User: The target is a bacterial macro domain-containing protein: MEKSVLQKIEIRQGDITRLEVDAIVNAANSSLLGGGGVDGAIHRAAGPELLDECRTIGGCPTGEARITGGYRLPAAHVIHTVGPVYHRMNAARAENLLAQCYVNSLTLAAAHGVRSVAFPAISCGVYGYPIADACRVAIDSSCRFLKALPAIEKVVFILFSEGDRQVYERHLASLA

The starting nanobody, numbered sequentially along its chain, is: EVQLVESGGGLVQAGGSLRLSCVASGITIDDFDYAWYRQPPGNERDWVATILGSTANYADSVKGRFTVSRDNAKNTLYLQMNSLEPEDTATYYCWDQGEAIWGQGTLVTVSS

Modelled complex:
């Protein structure tokens, strides 16, 4: 993997709702109308206007992404994406759909003049995607796609736990 | 093989009604996440309705006119479309969010 692309990648532990980036990515459900986990945290921090905008968009199929304003968040935008439900399909299909989440989110980011994007661990909560496998998809697909998107200057993977951060950091180091 | 097959489309006069069916094979329709989308001629696919458990949500443009439901015994999802308008003209697709699969679509044409 090119060193110039890898230098754009940052791994953090922390709260995505507090990041000062151009866009944060929400691990959403298909309704886009909020939920638990990171989705609930993003809606609470953004305020009620986020839900109002999401209501005008409607549903979002797995693998696709939609963009909204950030409202009360430090980020200017929220990119909502719906990851695969890991155990409801074969692993190759889940991998392809998870990769689409990252690619489609970065495409929307670039189209809206976003230069820095933060991602949570998509599908790794109740959707059951194993963190090590999801990590490989997240980093590898983002790195491959960033070669085509020079306007994107930084991609942050922000994890809830130190254990998950270490999984991501080890994989990033292996690409050097 | 997992498939979703829509039927019930056709030509209808404005103000009329149609009921679309989406029959699943190779999987059992359950209380998970299913949806209807539509693609007007020359346009992108638009969300119409979602059913998750007993909860249904609708696009503003169809609210009050369309009803999504399921019959697990028949392994079928339905979209009841009432008070049809020419702007409802589209190919209608069902979507299984869990399996991430589309049906083949059924064409609905609403004439004035």
């Amino acid at each position: 993997m090119e060193k110039s692309v890898l230098q754009k990648i940052e791994i953090r532990q922390g709260d995505i709702t507090r990041l000062e980036v151009d866009a944060i990515v929400n691990a959403a459900n298909s309704s886009l109308l909020g939920g638990g986990g990171v989705d609930g945290a993003i809606h609470r921090a953004a305020g009620p206007e986020l839900l109002d905008e999401c209501r005008t968009i409607g549903g979002c199929p797995t693998g696709e992404a939609r963009i909204t304003g950030g409202y009360r968040l430090p980020a200017a935008h929220v990119i909502h994406t719906v990851g695969p439900v890991y155990h409801r399909m074969n692993a190759a299909r889940a991998e392809n759909l998870l990769a689409q989440c990252y690619v489609n989110s970065l495409t929307l980011a670039a189209a809206h003049g976003v230069r820095s994007v933060a991602f949570p661990a998509i599908s790794c909560g109740v959707y059951g995607y194993p963190i090590a496998d999801a990590c490989r998809v997240a980093i590898d697909s983002s790195c491959r796609f960033l070669k085509a998107l020079p306007a994107i200057e930084k991609v942050v993977f922000i994890l809830f736990s130190e254990g998950d951060r270490q999984v991501y950091e080890r994989h990033l180091a292996s690409l050097a | 093989e997992v498939q979703l097959v829509e039927s019930g489309g056709g030509l209808v006069q404005a103000g009329g009604s149609l009921r679309l069916s989406c029959v699943a094979s190779g999987i059992t329709i359950d209380d998970f996440d299913y949806a209807w989308y539509r693609q007007p001629p020359g346009n992108e696919r638009d969300w119409v309705a979602t059913i998750l458990g007993s909860t249904a949500n609708y696009a503003d443009s169809v609210k009050g006119r369309f009803t999504v439901s399921r019959d697990n015994a028949k392994n079928t999802l339905y979209l009841q479309m009432n008070s049809l308008e020419p702007e409802d003209t589209a190919t209608y697709y069902c979507w299984d969010q869990g399996e991430a699969i589309w049906g083949q679509g059924t064409l609905v044409t609403v004439s004035s």

Advisor: All structures and changes in binding described here are computed, not measured.

User: Tell me if Gly98Ala compromises predicted binding.

Advisor: Yes, predicted binding is compromised. Gly98, in the binder's CDR3, only grazes the target's Arg88 and Met89. Alanine packs against Arg88, as does the neighboring Glu99 now, but the binder's Phe32 loses its contact with that arginine. The exchange may be a poor one, and the starting design remains the current lead.

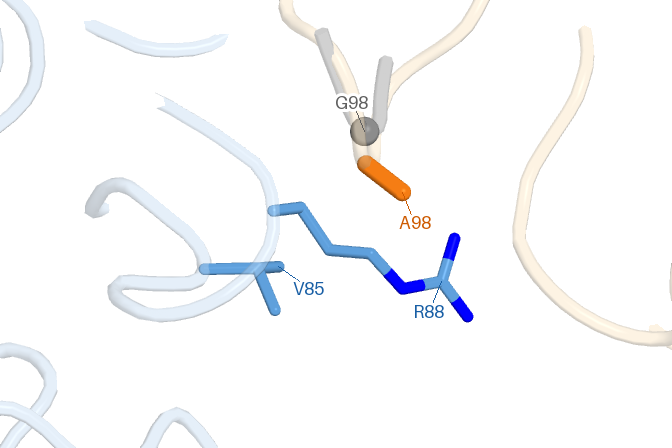
Gly98Ala near the target's Val85 and Arg88, with the old side chain gray, the new one orange and target residues blue. These views use one predicted model apiece and draw its polar contacts as dashes; some don't hold up in repeat predictions, and the text doesn't count them.

User: Does Phe32Leu/Glu99Tyr make this nanobody a weaker binder?

Advisor: Yes, it is predicted to be much weaker, with no reliable bound arrangement. In the current lead, Phe32 in CDR1 rests on the target's Val85 and Arg88, and the backbone of Glu99 hydrogen-bonds to the target's Arg93. Leucine may be a poor substitute for that broad, flat ring, but this mutant cannot separate the two changes.

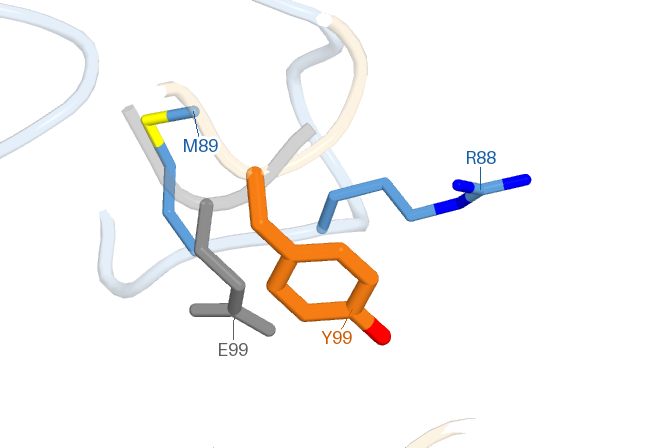
Glu99Tyr beside the target's Arg88 and Met89.

User: After Asp33Glu/Gly98Leu, does predicted binding go down?

Advisor: Yes, sharply, and the model cannot place the mutant with confidence. Asp33 in CDR1 hydrogen-bonds to the target's Ser30, and glutamate would push the same charge one carbon farther out. Leucine adds bulk where the binder's Gly98 lies close to the target's Arg88 and Met89. Either could crowd the interface.

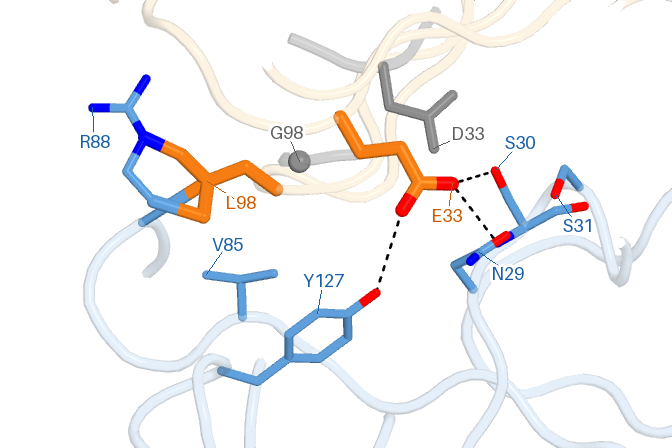
Asp33Glu/Gly98Leu, with target residues including Ser30, Ser31, Val85 and Arg88.

User: Give a verdict on Tyr34Trp/Ile101Leu: tighter, looser or the same?

Advisor: Far looser, by prediction, with no dependable docking. Tyr34 in CDR1 has no consistent contact with the target, and Ile101 in CDR3 just brushes the target's Arg93, so the contacts do not explain the loss. A larger ring or different branching might disturb the nanobody's own packing.

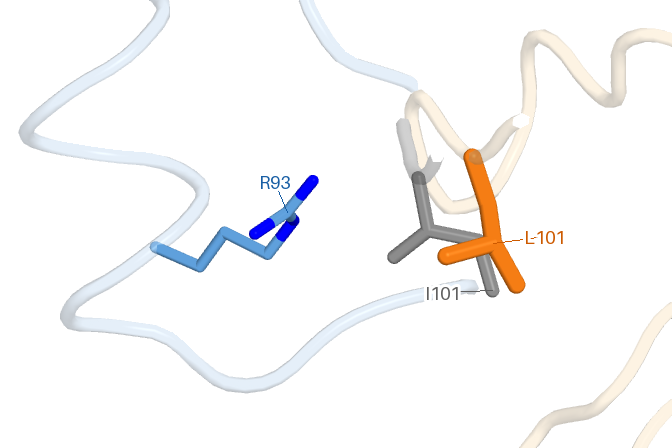
Ile101Leu near the target's Arg93.

User: Should I prioritize Thr50Val/Gln97Met when choosing which binders to make?

Advisor: No, predicted binding falls steeply and no convincing complex forms. Thr50 in CDR2 lightly touches the target's Ser30, while Gln97 in CDR3 packs on that serine and hydrogen-bonds to the target's Thr62. Both changes replace a polar group with a nonpolar one of similar size, which probably suits this hydroxyl-rich patch badly.

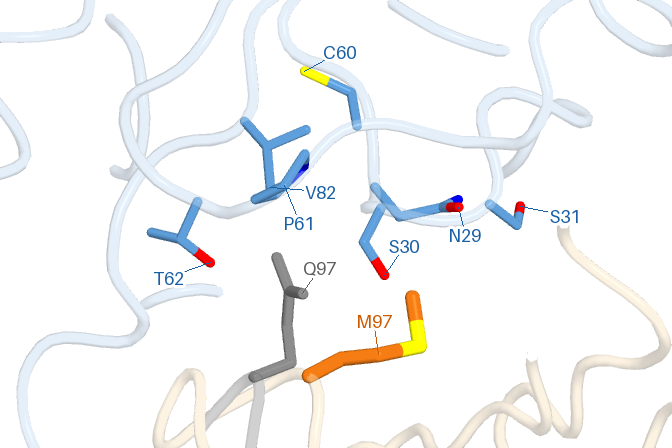
Gln97Met among target residues including Asn29, Ser30, Thr62 and Val82.

User: Tell me if Gly98Ala/Glu99Tyr compromises predicted binding.

Advisor: It doesn't; predicted binding strengthens, and this mutant becomes the current lead. Ala98 and Tyr99 both pack on the target's Arg88, and position 99 keeps its backbone bond to the target's Arg93. The binder's Gln97 trades its hydrogen bond to the target's Thr62 for bonds to the target's Ser30 and Tyr127.

Gly98Ala alone scores as a loss, so tyrosine makes the difference in this setting, plausibly because aromatic rings lie well against arginine. That also points suspicion at Phe32Leu in the earlier pairing with tyrosine.

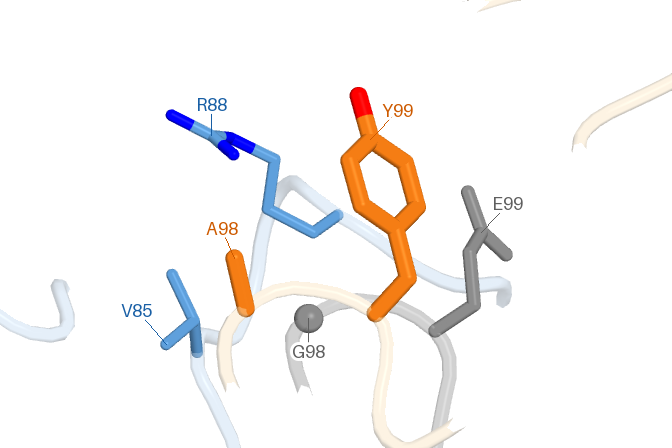
Gly98Ala/Glu99Tyr next to the target's Val85 and Arg88.

User: Does Ala56Ile make the current lead a weaker binder?

Advisor: Yes, a much weaker one in the prediction, so it is left out. Position 56, in the binder's CDR2, makes no lasting contact with the target as either alanine or isoleucine. The contacts offer no explanation, though a branched side chain could alter how the loop sits.

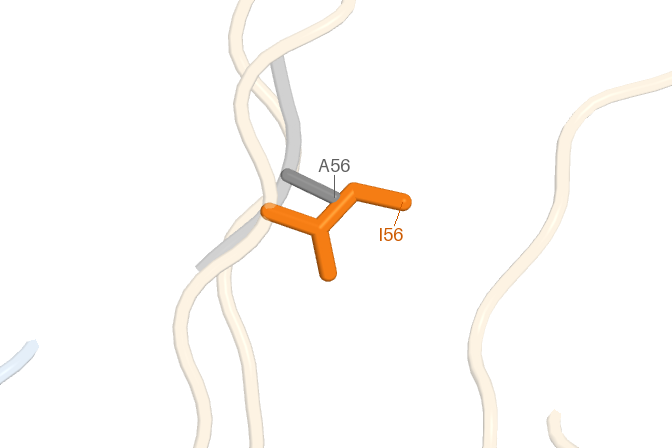
Ala56Ile, with no target residue near enough to show.

User: With Ser54Asp/Thr55Lys, does predicted binding go down?

Advisor: No, it goes up instead, and both changes join the current lead. Neither of these CDR2 positions touches the target steadily, before or after. Elsewhere, the binder's Asn57 gains a hydrogen bond to the backbone of the target's Arg55, and the binder's Asp33 packs on the target's Ser31. The benefit looks indirect, perhaps through loop shape, and cannot be assigned to either change.

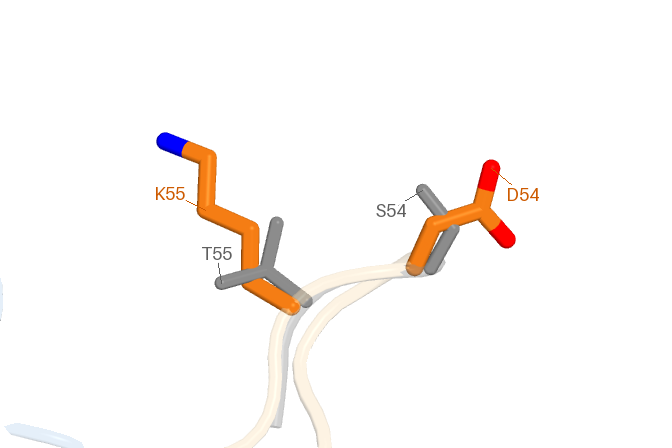
Ser54Asp/Thr55Lys, with no target residue within drawing distance.

User: What is the verdict on Gln97Arg: tighter, looser or the same?

Advisor: Much looser, as modelled, with no trustworthy placement on the target. In the current lead, Gln97 nestles against the target's Asn29, Ser30 and Val82, hydrogen-bonding to Ser30 and Tyr127. Its neutral amide can both donate and accept hydrogen bonds. Arginine is longer, charged and only a donor, so it probably fits neither the space nor the partners.

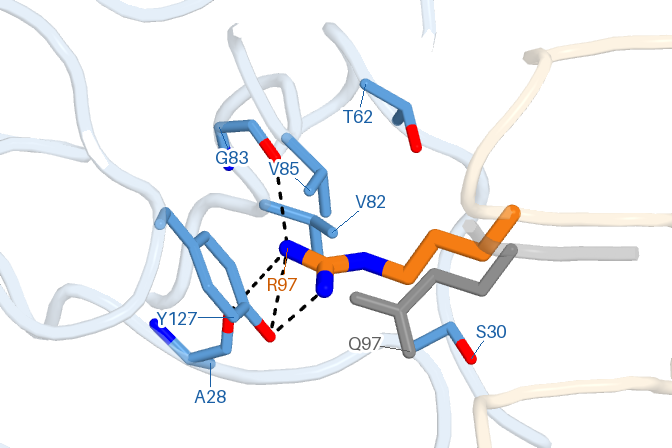
Gln97Arg amid target residues including Ser30, Thr62, Val82 and Tyr127.

User: Should I prioritize Asp33Ala?

Advisor: Yes, predicted binding rises, making this the current lead. The binder's Asp33 hydrogen-bonds to the target's Ser30 and Ser31, whereas alanine simply packs on Ser30. Around it, the binder's Trp95 takes up a hydrogen bond to that serine as Gln97 gives one up. The binder's Thr50 also bonds to the backbone of the target's Gly58, and its Leu52 packs on the target's Ser31.

Burying a carboxylate means stripping away its water, which may cost more than aspartate's bonds repay. A small neutral side chain may also let its neighbors settle closer.

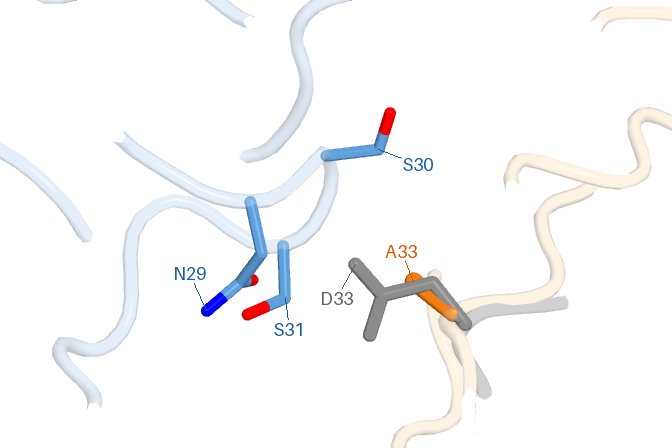
Asp33Ala facing the target's Asn29, Ser30 and Ser31.

User: Tell me whether Phe32Val/Leu52Val compromises predicted binding.

Advisor: Yes, severely, and the binder's position becomes uncertain. In the current lead, Phe32 packs on the target's Val85 and Tyr127, and Leu52 in CDR2 on the target's Ser31. Valine is shorter than both and may leave gaps at two places at once.

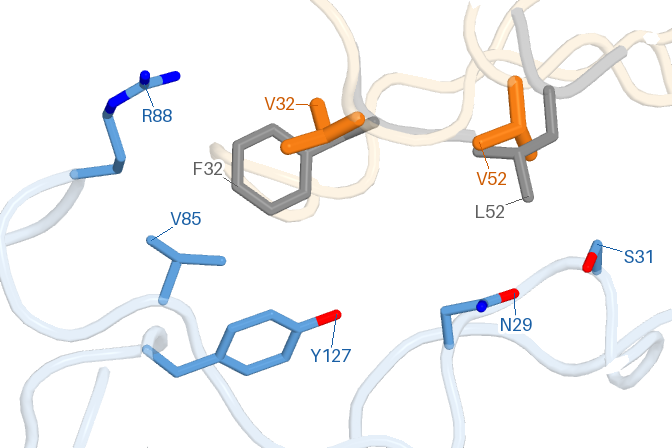
Phe32Val/Leu52Val, with the target's Asn29, Ser31, Val85, Arg88 and Tyr127.

User: Does Ala98Lys/Tyr99Trp make it a weaker binder?

Advisor: Yes, far weaker by prediction, with no settled binding mode. The binder's Ala98 now only skims the target's Val85, Arg88 and Met89, while Tyr99 lies on that arginine. Lysine would bring a long, positive side chain near another positive charge, and tryptophan may be too wide for tyrosine's place. Either could be responsible.

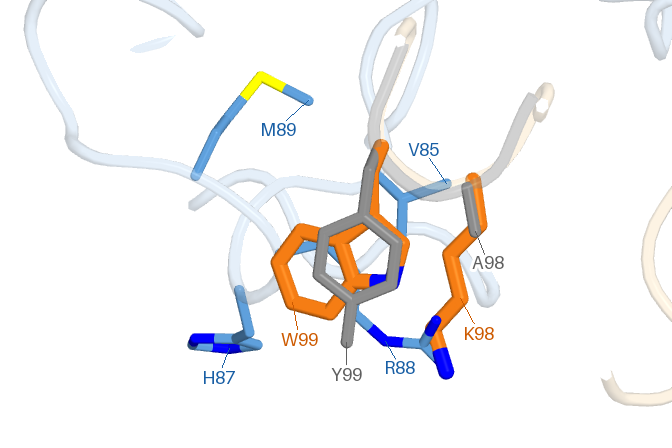
Ala98Lys/Tyr99Trp laid onto the current lead's pose, near the target's Val85, His87, Arg88 and Met89.

User: After Tyr99Glu/Ala100Val, does predicted binding drop?

Advisor: Yes, it drops a long way, and no credible complex emerges. The binder's Tyr99 and Ala100 both hydrogen-bond through their backbones to the target's Arg93, and Ala100 also packs on the target's Thr62. Glutamate removes the ring lying on the target's Arg88, while valine's branch could displace this stretch of CDR3. Their separate effects are unknown.

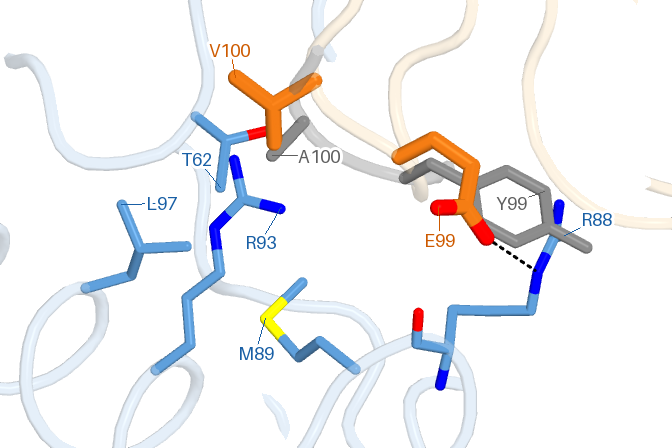
Tyr99Glu/Ala100Val, with target residues including Thr62, Arg88 and Arg93.

User: Give a verdict on Phe32Val/Leu52Arg: tighter, looser or the same?

Advisor: Looser, in the prediction, so the current lead stands. Val32 hardly reaches the target's Val85 and Tyr127, where phenylalanine packs. Arg52 contacts the target's Asn29 in place of leucine's contact with Ser31. The binder's Ala33 and Asn57 gain packing on the target's Ser31 and Leu33, respectively, but apparently too little to compensate. All three mutants that replace Phe32 fare worse, suggesting the ring matters, though each carries a second change.

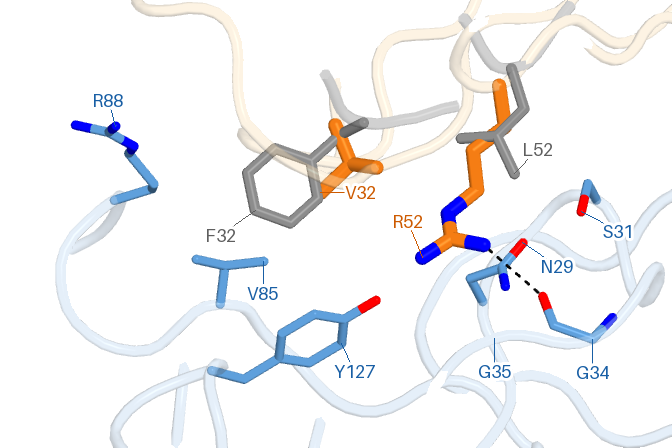
Phe32Val/Leu52Arg, with target residues including Asn29, Ser31, Val85 and Tyr127.

User: Should I prioritize Thr50Ser/Ala56Ile?

Advisor: Yes, predicted binding rises, and the pair is carried into the current lead. Ser50 still packs on the target's Ser31 but lacks threonine's bond to the backbone of the target's Gly58. Ile56 remains out of steady contact. The binder's Lys55 and Asn57 now pack on the target's Leu33, while its Trp47 and Leu52 lose contact with the target's Ile57 and Ser31, respectively.

CDR2 appears to shift. Ala56Ile alone is strongly unfavorable in an earlier lead, so the smaller serine may accommodate it, or the intervening changes may. Serine is not tested by itself.

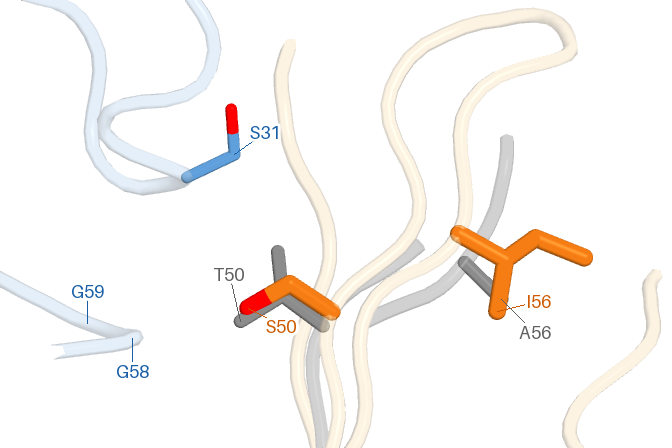
Thr50Ser/Ala56Ile, with the target's Ser31, Gly58 and Gly59.

User: Tell me if Ala33Asp/Tyr99Glu compromises predicted binding.

Advisor: Yes, heavily, leaving no reliable bound structure. Both changes restore starting residues: a charge returns where the binder's Ala33 packs on the target's Ser30, and the ring on the target's Arg88 disappears. This agrees with the earlier gains at both positions, without showing which reversal costs more.

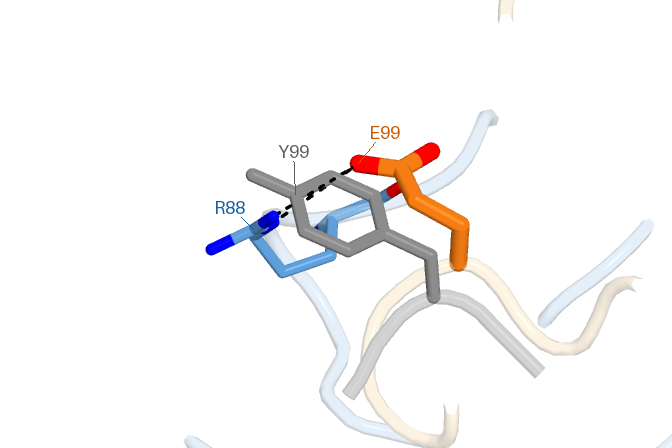
Tyr99Glu beside the target's Arg88.

User: Which design is best overall?

Advisor: The one carrying Asp33Ala/Thr50Ser/Ser54Asp/Thr55Lys/Ala56Ile/Gly98Ala/Glu99Tyr. It is predicted to bind far better than the start, with a confidently modelled interface.

Its sequence is: EVQLVESGGGLVQAGGSLRLSCVASGITIDDFAYAWYRQPPGNERDWVASILGDKINYADSVKGRFTVSRDNAKNTLYLQMNSLEPEDTATYYCWDQAYAIWGQGTLVTVSS

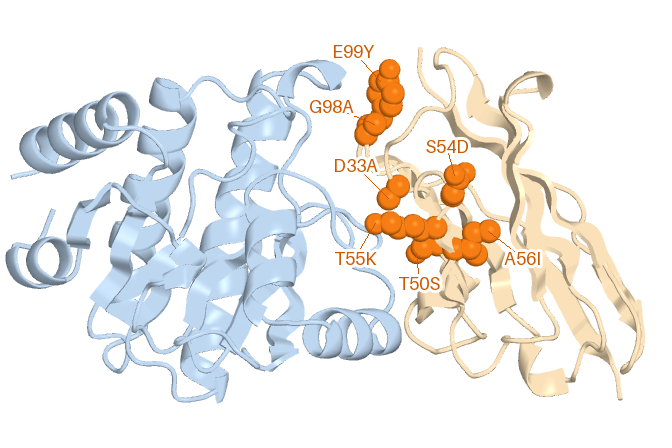
The whole final complex, with the target pale blue, the binder pale orange and side chains that differ from the start as orange spheres.

User: What does this target want from a binder?

Advisor: The predictions favor aromatic rings around the target's Arg88: the binder's Tyr99, and Phe32, which also covers the target's Val85 and Tyr127. The binder's Asp30 adds a salt bridge to that arginine. At the target's Ser30 and Ser31, they favor small, uncharged residues, Ala33 and Ser50, alongside hydrogen bonds from Gln97 and Trp95.

The binder's Tyr37, Trp47, Trp95 and Trp102, none of them varied, cover the target's loop from Gly58 to Thr62. The backbone of binder residues 99 and 100 holds the target's Arg93, and CDR2's Lys55 and Asn57 reach the target's Leu33.

In the binder, the predictions argue against an acid at 33, arginine at 97 and, less certainly because the changes come in pairs, losing the ring at 32, replacing Tyr99 or going larger than alanine at 98 and 100. Ala98 and Ile56 are favored only in combination, since each lowers predicted binding when introduced alone.